Sequence changes in a minibinder against a bacterial DUF1540 domain-containing protein

The target was a DUF1540 domain-containing protein from Bacteria, and the sequence used may be one domain of a longer protein. The name marks it as a member of a family whose function has not been assigned. The binder was a minibinder of 67 residues. All structures and outcomes below were computed, and none was measured in the laboratory.

The target sequence was: MNDMPPVIRCDATTCFFNRNNNCHAPAINVGGPHPECDTFTTESRHIGRREGSMVGACHVRDCRWNKDLLCSAQGIHVSPHSNHADCTTFEKV
The starting binder sequence was: NDWEVLPQDKFSPKQKEMIATVMFRGEIYRLLFKRKDGVVVVRILNKNLPAIVKLKDGLIDDVTIEQ

The predicted pose of the binder on its target:
Amino acid sequence: MNDMPPVIRCDATTCFFNRNNNCHAPAINVGGPHPECDTFTTESRHIGRREGSMVGACHVRDCRWNKDLLCSAQGIHVSPHSNHADCTTFEKV
Amino acid sequence: NDWEVLPQDKFSPKQKEMIATVMFRGEIYRLLFKRKDGVVVVRILNKNLPAIVKLKDGLIDDVTIEQ
Repeated sequence: MNDMPPVIRCDATTCFFNRNNNCHAPAINVGGPHPECDTFTTESRHIGRREGSMVGACHVRDCRWNKDLLCSAQGIHVSPHSNHADCTTFEKV
Repeated sequence: NDWEVLPQDKFSPKQKEMIATVMFRGEIYRLLFKRKDGVVVVRILNKNLPAIVKLKDGLIDDVTIEQ
């Protein structure tokens, strides 16, 4: 099955990888315990951009969709929250 | 460098496992780190390829993958 779901939308428009509310990182990491996108950065990076992004790992173990540090949702949304970018598809179990 | 690591937090001494995503020569690899008795081992998820990875202060310092 697909264990790298797509990032459907990202509204953190200050991120280096964001273009037109889409993530262009090759993959993202969602950190724990808070469902924060740890790949968010305002610095330039040498990593090649892709047409879309996928969830490479998620360390938020109390999320409904977390299966052994991988995301099983069909897709995720990321939005700015305070001074972070958070996965809003998160559901605490 | 032949590799880049996607930004993420360190593999702290308290963590028993972590997945890091790296780009090696244009391809995505997910590295599973496990810690047991202070010893860290790494393998590539869903692939039977050897990977040599060095950590410095919990961050990836070097990566070599036999392709």

The site on the target was built from loops and was chemically mixed. Nonpolar side chains came from M4, P26, A27, I28, I47, V55, A57, L69 and L70. Negative charge came from D3, E36, D38 and D68, and positive charge from R50 and R61, with H59 and N29 adding polar groups. In the starting model, binder residues L6 and M23 lay against target P26 and I47, while I19 covered target A57, L69 and L70. Two salt bridges flanked these contacts, from binder E17 to target R61 and from binder R30 to target D3. This starting binder was the first working design, and each mutant was compared with the working design of its moment.

The first mutant carried M23R. In the working design, M23 sat on the second strand of the binder and made nonpolar contact with target P26 and I47. Binding after M23R was predicted to be far weaker, and the mutation was not kept. The model gave no dependable placement of R23 against the target. A likely reason is that a charged side chain was a poor replacement for a nonpolar one beside P26 and I47.

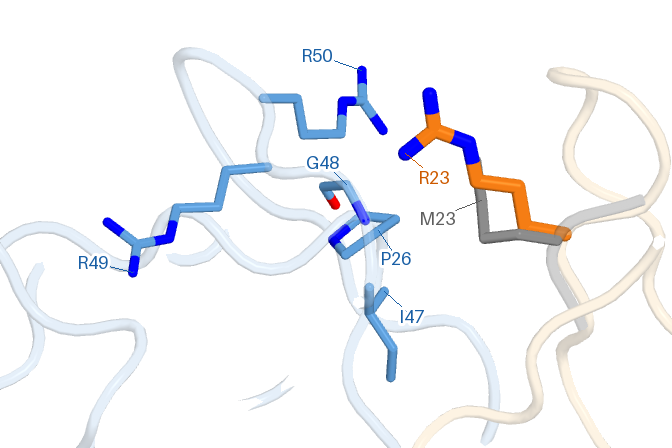
Close-up of M23R, with the old side chain in gray, the new one in orange and target residues P26, I47, G48, R49 and R50 in blue. Dashes in these pictures mark polar contacts in a single prediction; the discussion ignores those that don't recur across predictions.

V5S changed a residue on the first strand of the binder. V5 had no lasting contact with the target. For V5S, binding to the target was predicted to be much lower, so V5 stayed in the working design. The modelled complex was not reliable enough to assign contacts to S5. Since V5 did not touch the target, the interface contacts do not explain the loss; a role within the binder itself is possible.

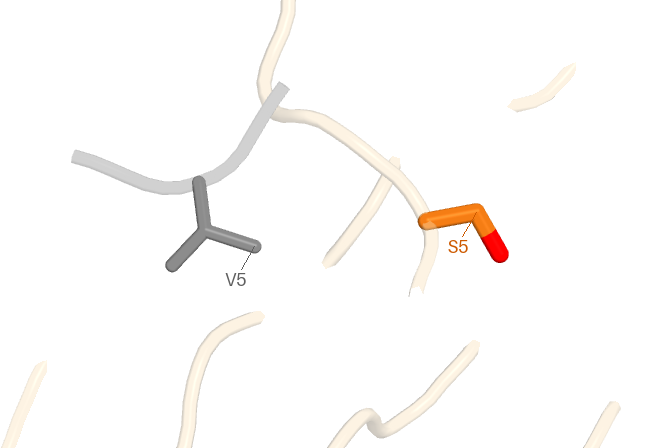
Close-up of V5S, with the variant laid onto the earlier design's pose and no target residue close enough to be drawn.

D9H affected a loop residue of the binder. D9 lay close to target D38, which carries the same negative charge. Taken alone, the D9H variant was predicted to bind about as tightly as the working design, and D9 was retained. H9 formed a hydrogen bond with target D38 and rested against it. Replacing a like-charge contact with a hydrogen bond therefore brought no clear predicted gain, and the contacts do not show why.

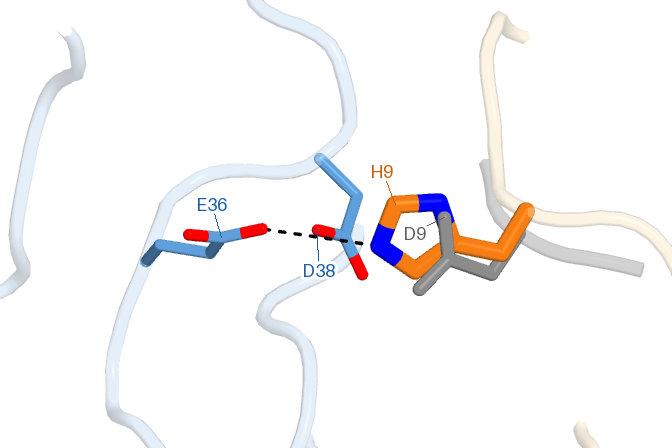
Close-up of D9H, with target residues E36 and D38.

The next mutant combined E17I and I28S. E17, on the second strand, formed the salt bridge with target R61, and I28, on the third strand, made nonpolar contact with target P26. Binding after E17I/I28S was predicted to be weaker, and neither mutation was carried forward. No trustworthy arrangement was obtained for either new side chain. The pair removed both a charge and a nonpolar group, and this mutant cannot show which loss mattered more.

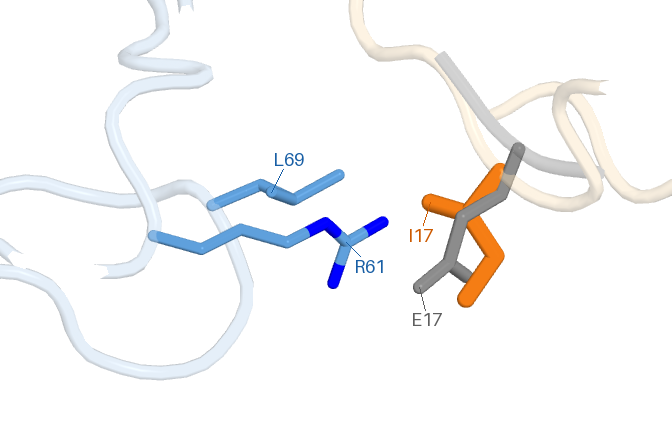
Close-up of E17I, with target residues R61 and L69.

E4T and M23Q were then made together. E4, on the first strand, lay against target H46 and I47 and made a hydrogen bond to the backbone of I47. M23 again covered target P26 and I47. For E4T/M23Q, binding to the target was predicted to hold about steady, and the working design did not change. T4 kept contact with target I47, Q23 made a hydrogen bond to the backbone of target G48, and binder R30 gained one to the backbone of target D3. These new polar contacts may have offset those that were lost, though the two mutations cannot be judged separately.

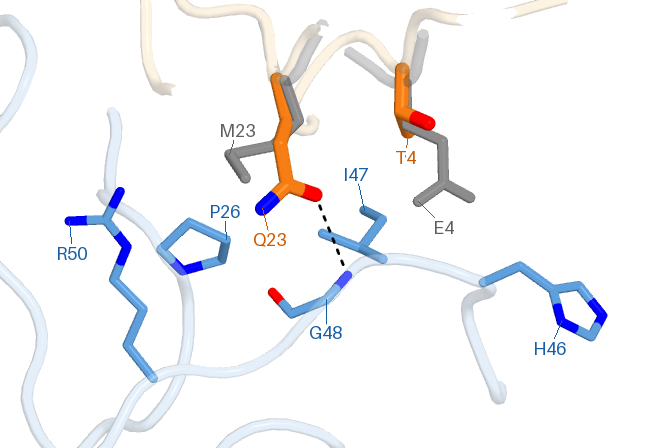
Close-up of E4T and M23Q, with target residues P26, H46, I47, G48 and R50.

L6F altered a first-strand residue whose leucine side chain touched target P26, A27 and I47. Taken alone, the L6F variant might well bind the target as tightly as the working design, according to the prediction, and L6 was left in place. F6 met the same three target residues. The aromatic ring probably served as an equivalent nonpolar surface there.

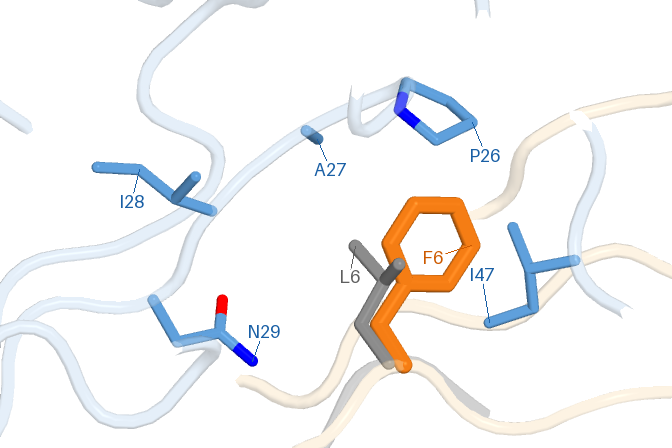
Close-up of L6F, with target residues P26, A27, I28, N29 and I47.

Position 6 was changed again in a mutant that joined E4L to L6Y. E4 still contacted target H46 and I47 and bonded to the backbone of I47, and L6 still covered target P26, A27 and I47. Binding after E4L/L6Y was predicted to be about the same, so both original residues remained. L4 kept its contact with I47, and Y6 kept all three contacts of L6. Elsewhere, binder R30 gained a hydrogen bond to the backbone of target D3, and binder L45 came to rest on target L70. The retained nonpolar contacts probably account for much of the tolerance, but the mutations were not separated.

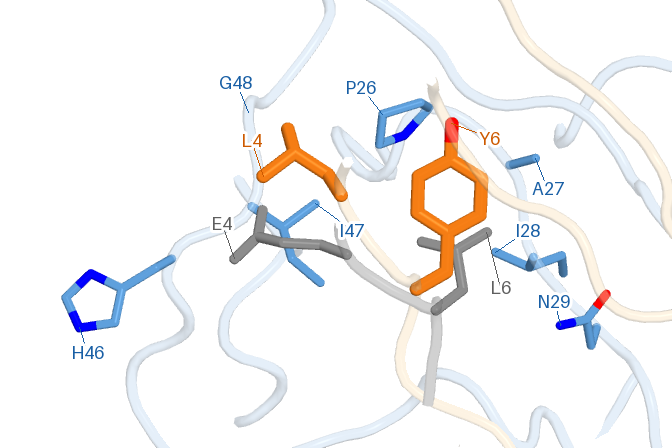
Close-up of L6Y and E4L, with target residues P26, A27, I28, N29, H46, I47 and G48.

G26R placed a large, charged side chain in a binder loop. G26 had made only a marginal contact with target R50. For G26R, binding to the target was predicted to be much lower, and the glycine was kept. The model could not position R26 with any assurance. Bringing a second positive charge close to target R50 may have been unfavorable.

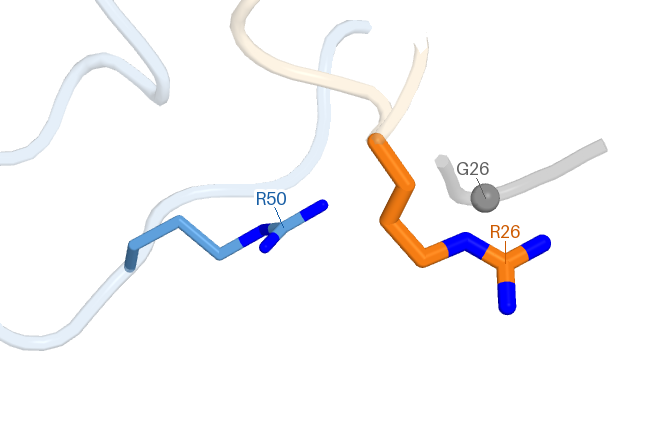
Close-up of G26R, with the variant laid onto the earlier design's pose and target residue R50.

L45Q concerned another loop residue of the binder, one with no stable contact to the target in the working design. Taken alone, the L45Q variant was predicted to bind about as tightly as the working design, which kept L45. Q45 made only a slight contact with target L70. With so little contact before or after, a small effect was perhaps to be expected.

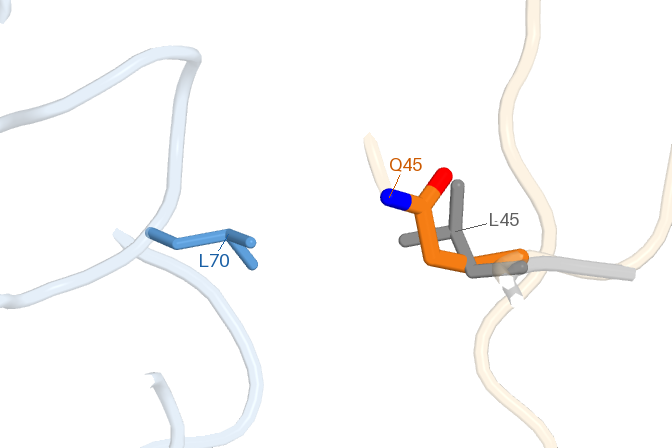
Close-up of L45Q, with target residue L70.

V5W returned to the first-strand valine that had no lasting contact with the target, this time replacing it with a large aromatic residue. Binding after V5W was predicted to be far weaker, and V5 was again retained. Nothing firm could be said about where W5 lay. Neither a small polar residue nor a bulky aromatic one was accepted here, which would fit a valine needed for the binder's own structure, although the target contacts cannot confirm this.

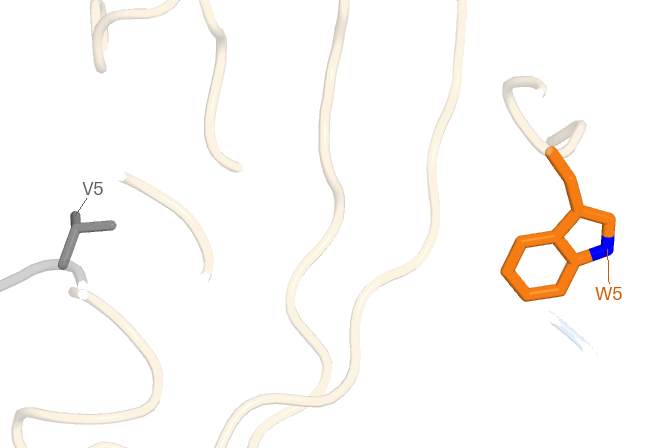
Close-up of V5W, with the variant laid onto the earlier design's pose and no target residue close enough to be drawn.

R30E reversed the charge of a third-strand residue. R30 formed a salt bridge with target D3 and also lay against target M4 and G56. For R30E, binding to the target was predicted to be much lower, and the arginine stayed. The modelled interface was too uncertain to describe contacts for E30. The probable reason is electrostatic: a glutamate would have faced target D3 with the same negative charge.

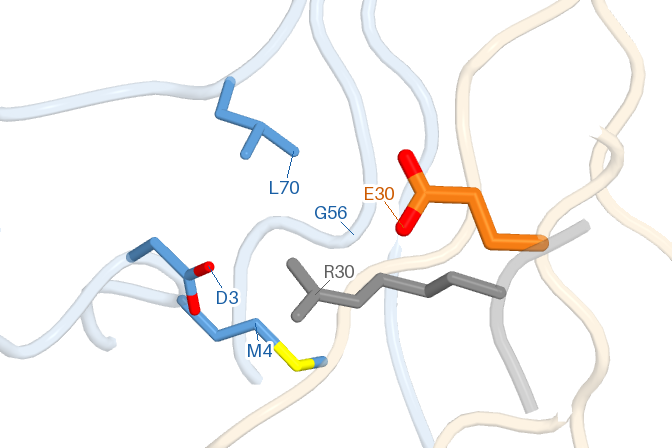
Close-up of R30E, with the variant laid onto the earlier design's pose and target residues D3, M4, G56 and L70.

T21Q lengthened a polar side chain on the second strand. T21 had made a hydrogen bond with target N29. Taken alone, the T21Q variant was predicted to bind the target far less tightly than the working design, so T21 was kept. No reliable position emerged for Q21. Glutamine can also form hydrogen bonds, so loss of polarity is not the explanation; its greater size may have been the difficulty.

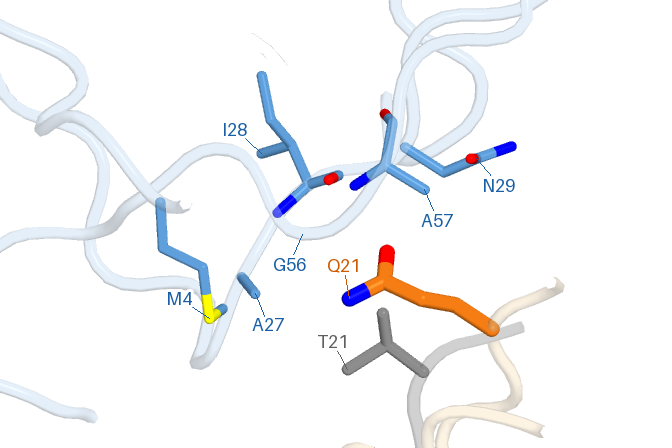
Close-up of T21Q, with target residues M4, A27, I28, N29, G56 and A57.

P7A shortened a first-strand residue. P7 touched target T39 and made a hydrogen bond to it through its own backbone. Binding after P7A was predicted to be stronger, and A7 became part of the working design. The binder shifted on the target, and A7 now met target A27 and I28. Binder E4 exchanged its contacts with target I47 for a salt bridge with target R50, I19 reached target H59, and I28 reached target M4, while L6 lost its contact with target A27. The smaller alanine may have allowed this new arrangement, in which a charged pair was gained.

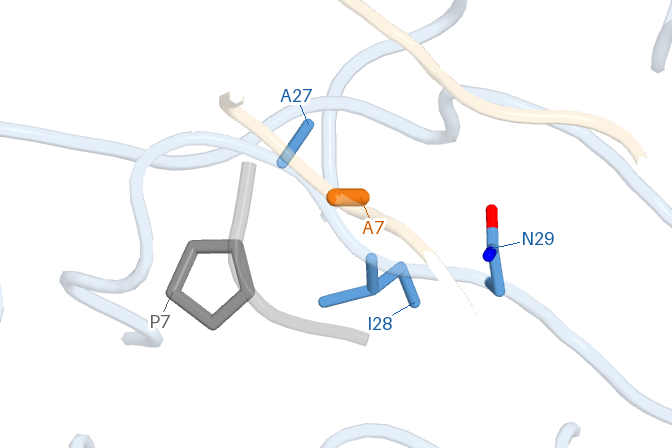
Close-up of P7A, with the old binder laid onto the new pose and target residues A27, I28 and N29.

Q15R was made in that shifted design. Q15 lay in a binder loop and had no lasting contact with the target. For Q15R, binding to the target was predicted to be higher, and R15 was carried forward. R15 formed a hydrogen bond with target H59. Binder D9 also gained hydrogen bonds with target N29 and H59 and came to lie against H59. The added polar contacts around H59 are the likely source of the improvement.

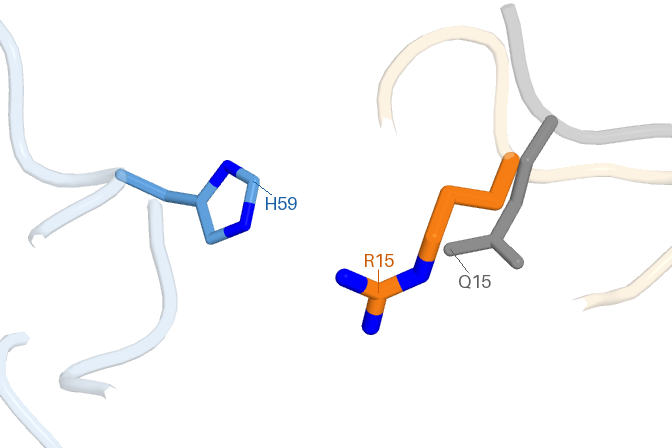
Close-up of Q15R, with target residue H59.

N46K introduced a positive charge in a later binder loop. N46 had a hydrogen bond with target D3 and rested on target L70. Taken alone, the N46K variant might well bind the target as tightly as the working design, according to the prediction, and N46 was retained at this stage. K46 replaced the hydrogen bond with a salt bridge to D3 and kept the contact with L70. However, binder D9 lost its contacts with target N29 and H59, which may have cancelled the benefit of the new charge pair.

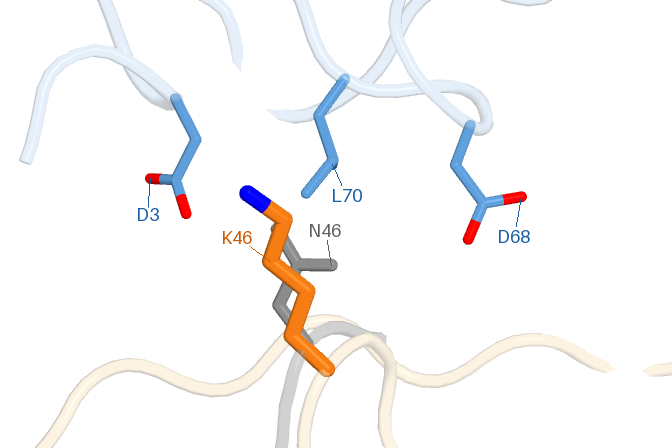
Close-up of N46K, with target residues D3, D68 and L70.

The following mutant joined S12K to N46K. S12, in a binder loop, had no stable contact with the target, while N46 was still bonded to target D3 and resting on target L70. Binding after S12K/N46K was predicted to be stronger, and both lysines entered the working design. K12 formed salt bridges with target E36 and D38, and K46 paired with target D3 while staying on L70. Binder R15 also gained a salt bridge with target D38 and contact with H59. The added positive charge probably suited this acidic part of the target. N46K had brought no clear change by itself, so S12K seems to matter, but it was not tested alone and its effect may depend on K46.

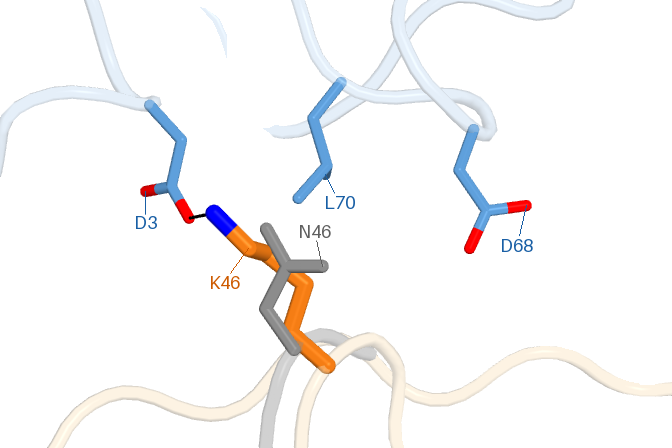
Close-up of N46K in the double mutant, with target residues D3, D68 and L70.

E17D shortened the second-strand side chain that formed the salt bridge with target R61. For E17D, binding to the target was predicted to be lower, and E17 was kept. D17 made only a faint contact with target H59 and R61. The negative charge was unchanged, so the shorter side chain was probably what cost the salt bridge.

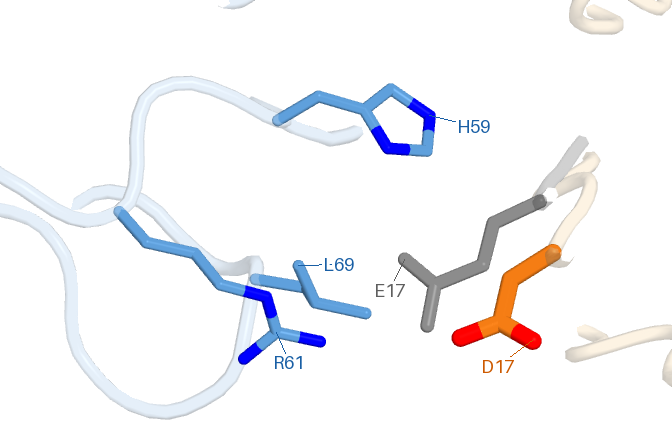
Close-up of E17D, with target residues H59, R61 and L69.

R15K exchanged one positively charged residue for another. R15 formed a salt bridge with target D38 and lay against target H59. Taken alone, the R15K variant was predicted to bind the target less tightly than the working design, which kept its arginine. K15 had no lasting contact with the target, and binder D9 lost its contacts with target N29 and H59. Positive charge alone was evidently not sufficient in the model; the larger polar group of arginine may be better suited to this position.

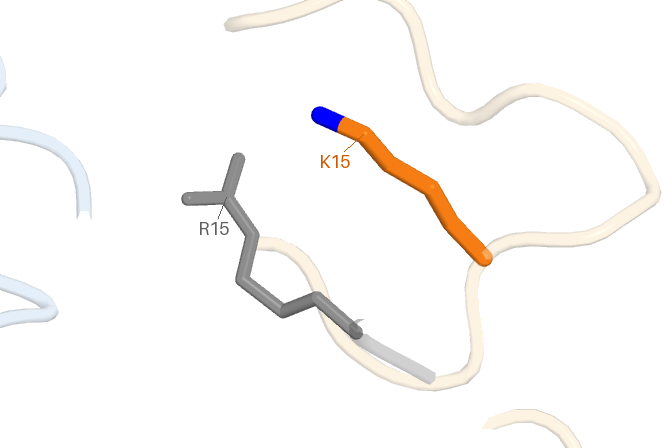
Close-up of R15K, with the old binder laid onto the new pose and no target residue close enough to be drawn.

L6M replaced the first-strand leucine, which in the shifted design touched target P26. Binding after L6M was predicted to be weaker, and L6 remained. M6 touched both P26 and A27 of the target, so its own contacts do not account for the loss. Binder K12 lost its salt bridge with target D38 in the same model, which may be part of the reason.

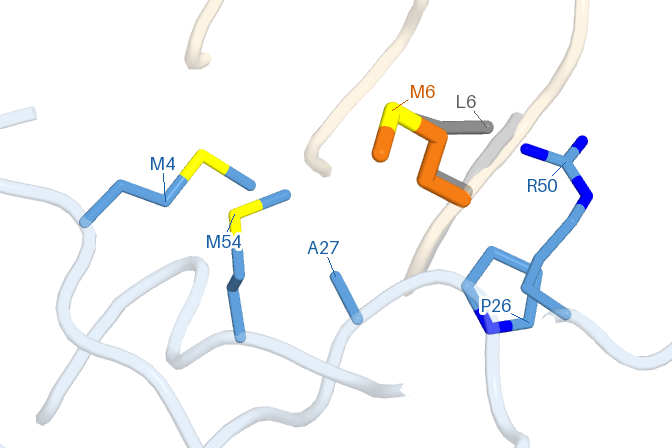
Close-up of L6M, with target residues M4, P26, A27, R50 and M54.

The best design overall was therefore the one carrying P7A, Q15R, S12K and N46K, and its binding was predicted to be far stronger than that of the starting binder.

The final binder sequence was: NDWEVLAQDKFKPKRKEMIATVMFRGEIYRLLFKRKDGVVVVRILKKNLPAIVKLKDGLIDDVTIEQ

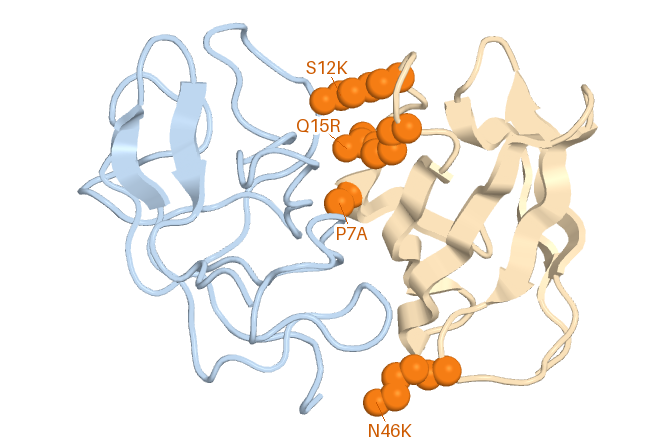
The whole final complex, with the target in pale blue, the binder in pale orange and the side chains that differ from the start shown as orange spheres.

Taken together, the predictions favor a binder that places charge opposite charge around a nonpolar center. Positive side chains are wanted near the target's acidic residues. R30 pairs with target D3, and reversing its charge was predicted to be severely harmful. K46 also pairs with D3, and K12 with E36 and D38, though the benefit of these lysines was seen only when they were combined. At position 15 the predictions favor arginine over both glutamine and lysine, as it reaches D38 and H59. Negative side chains suit the basic residues: E17 pairs with target R61, where the shorter aspartate was predicted to be weaker, and E4 pairs with R50 in the final model. The E4 replacements were tested only before that pair formed, and always with a second mutation.

The nonpolar center is carried by L6 on P26, A7 on A27 and I28, I19 on A57, H59 and L69, and I28 on M4. Alanine was favored over proline at position 7. At position 6, phenylalanine was tolerated in the starting design, as was tyrosine alongside E4L, whereas methionine was predicted to be weaker in the later one. At position 23, arginine should be avoided, while glutamine was tolerated together with E4T. Position 45 accepted glutamine early on, but L45 touches L70 in the final model, and the change was not repeated there.

The predictions also advise against altering some residues with few or no target contacts. V5 tolerated neither serine nor tryptophan, G26 did not tolerate arginine, and T21 did not tolerate glutamine. A position that looks free at the interface is therefore not necessarily free to change, and such residues are best kept unless a new model supports the replacement.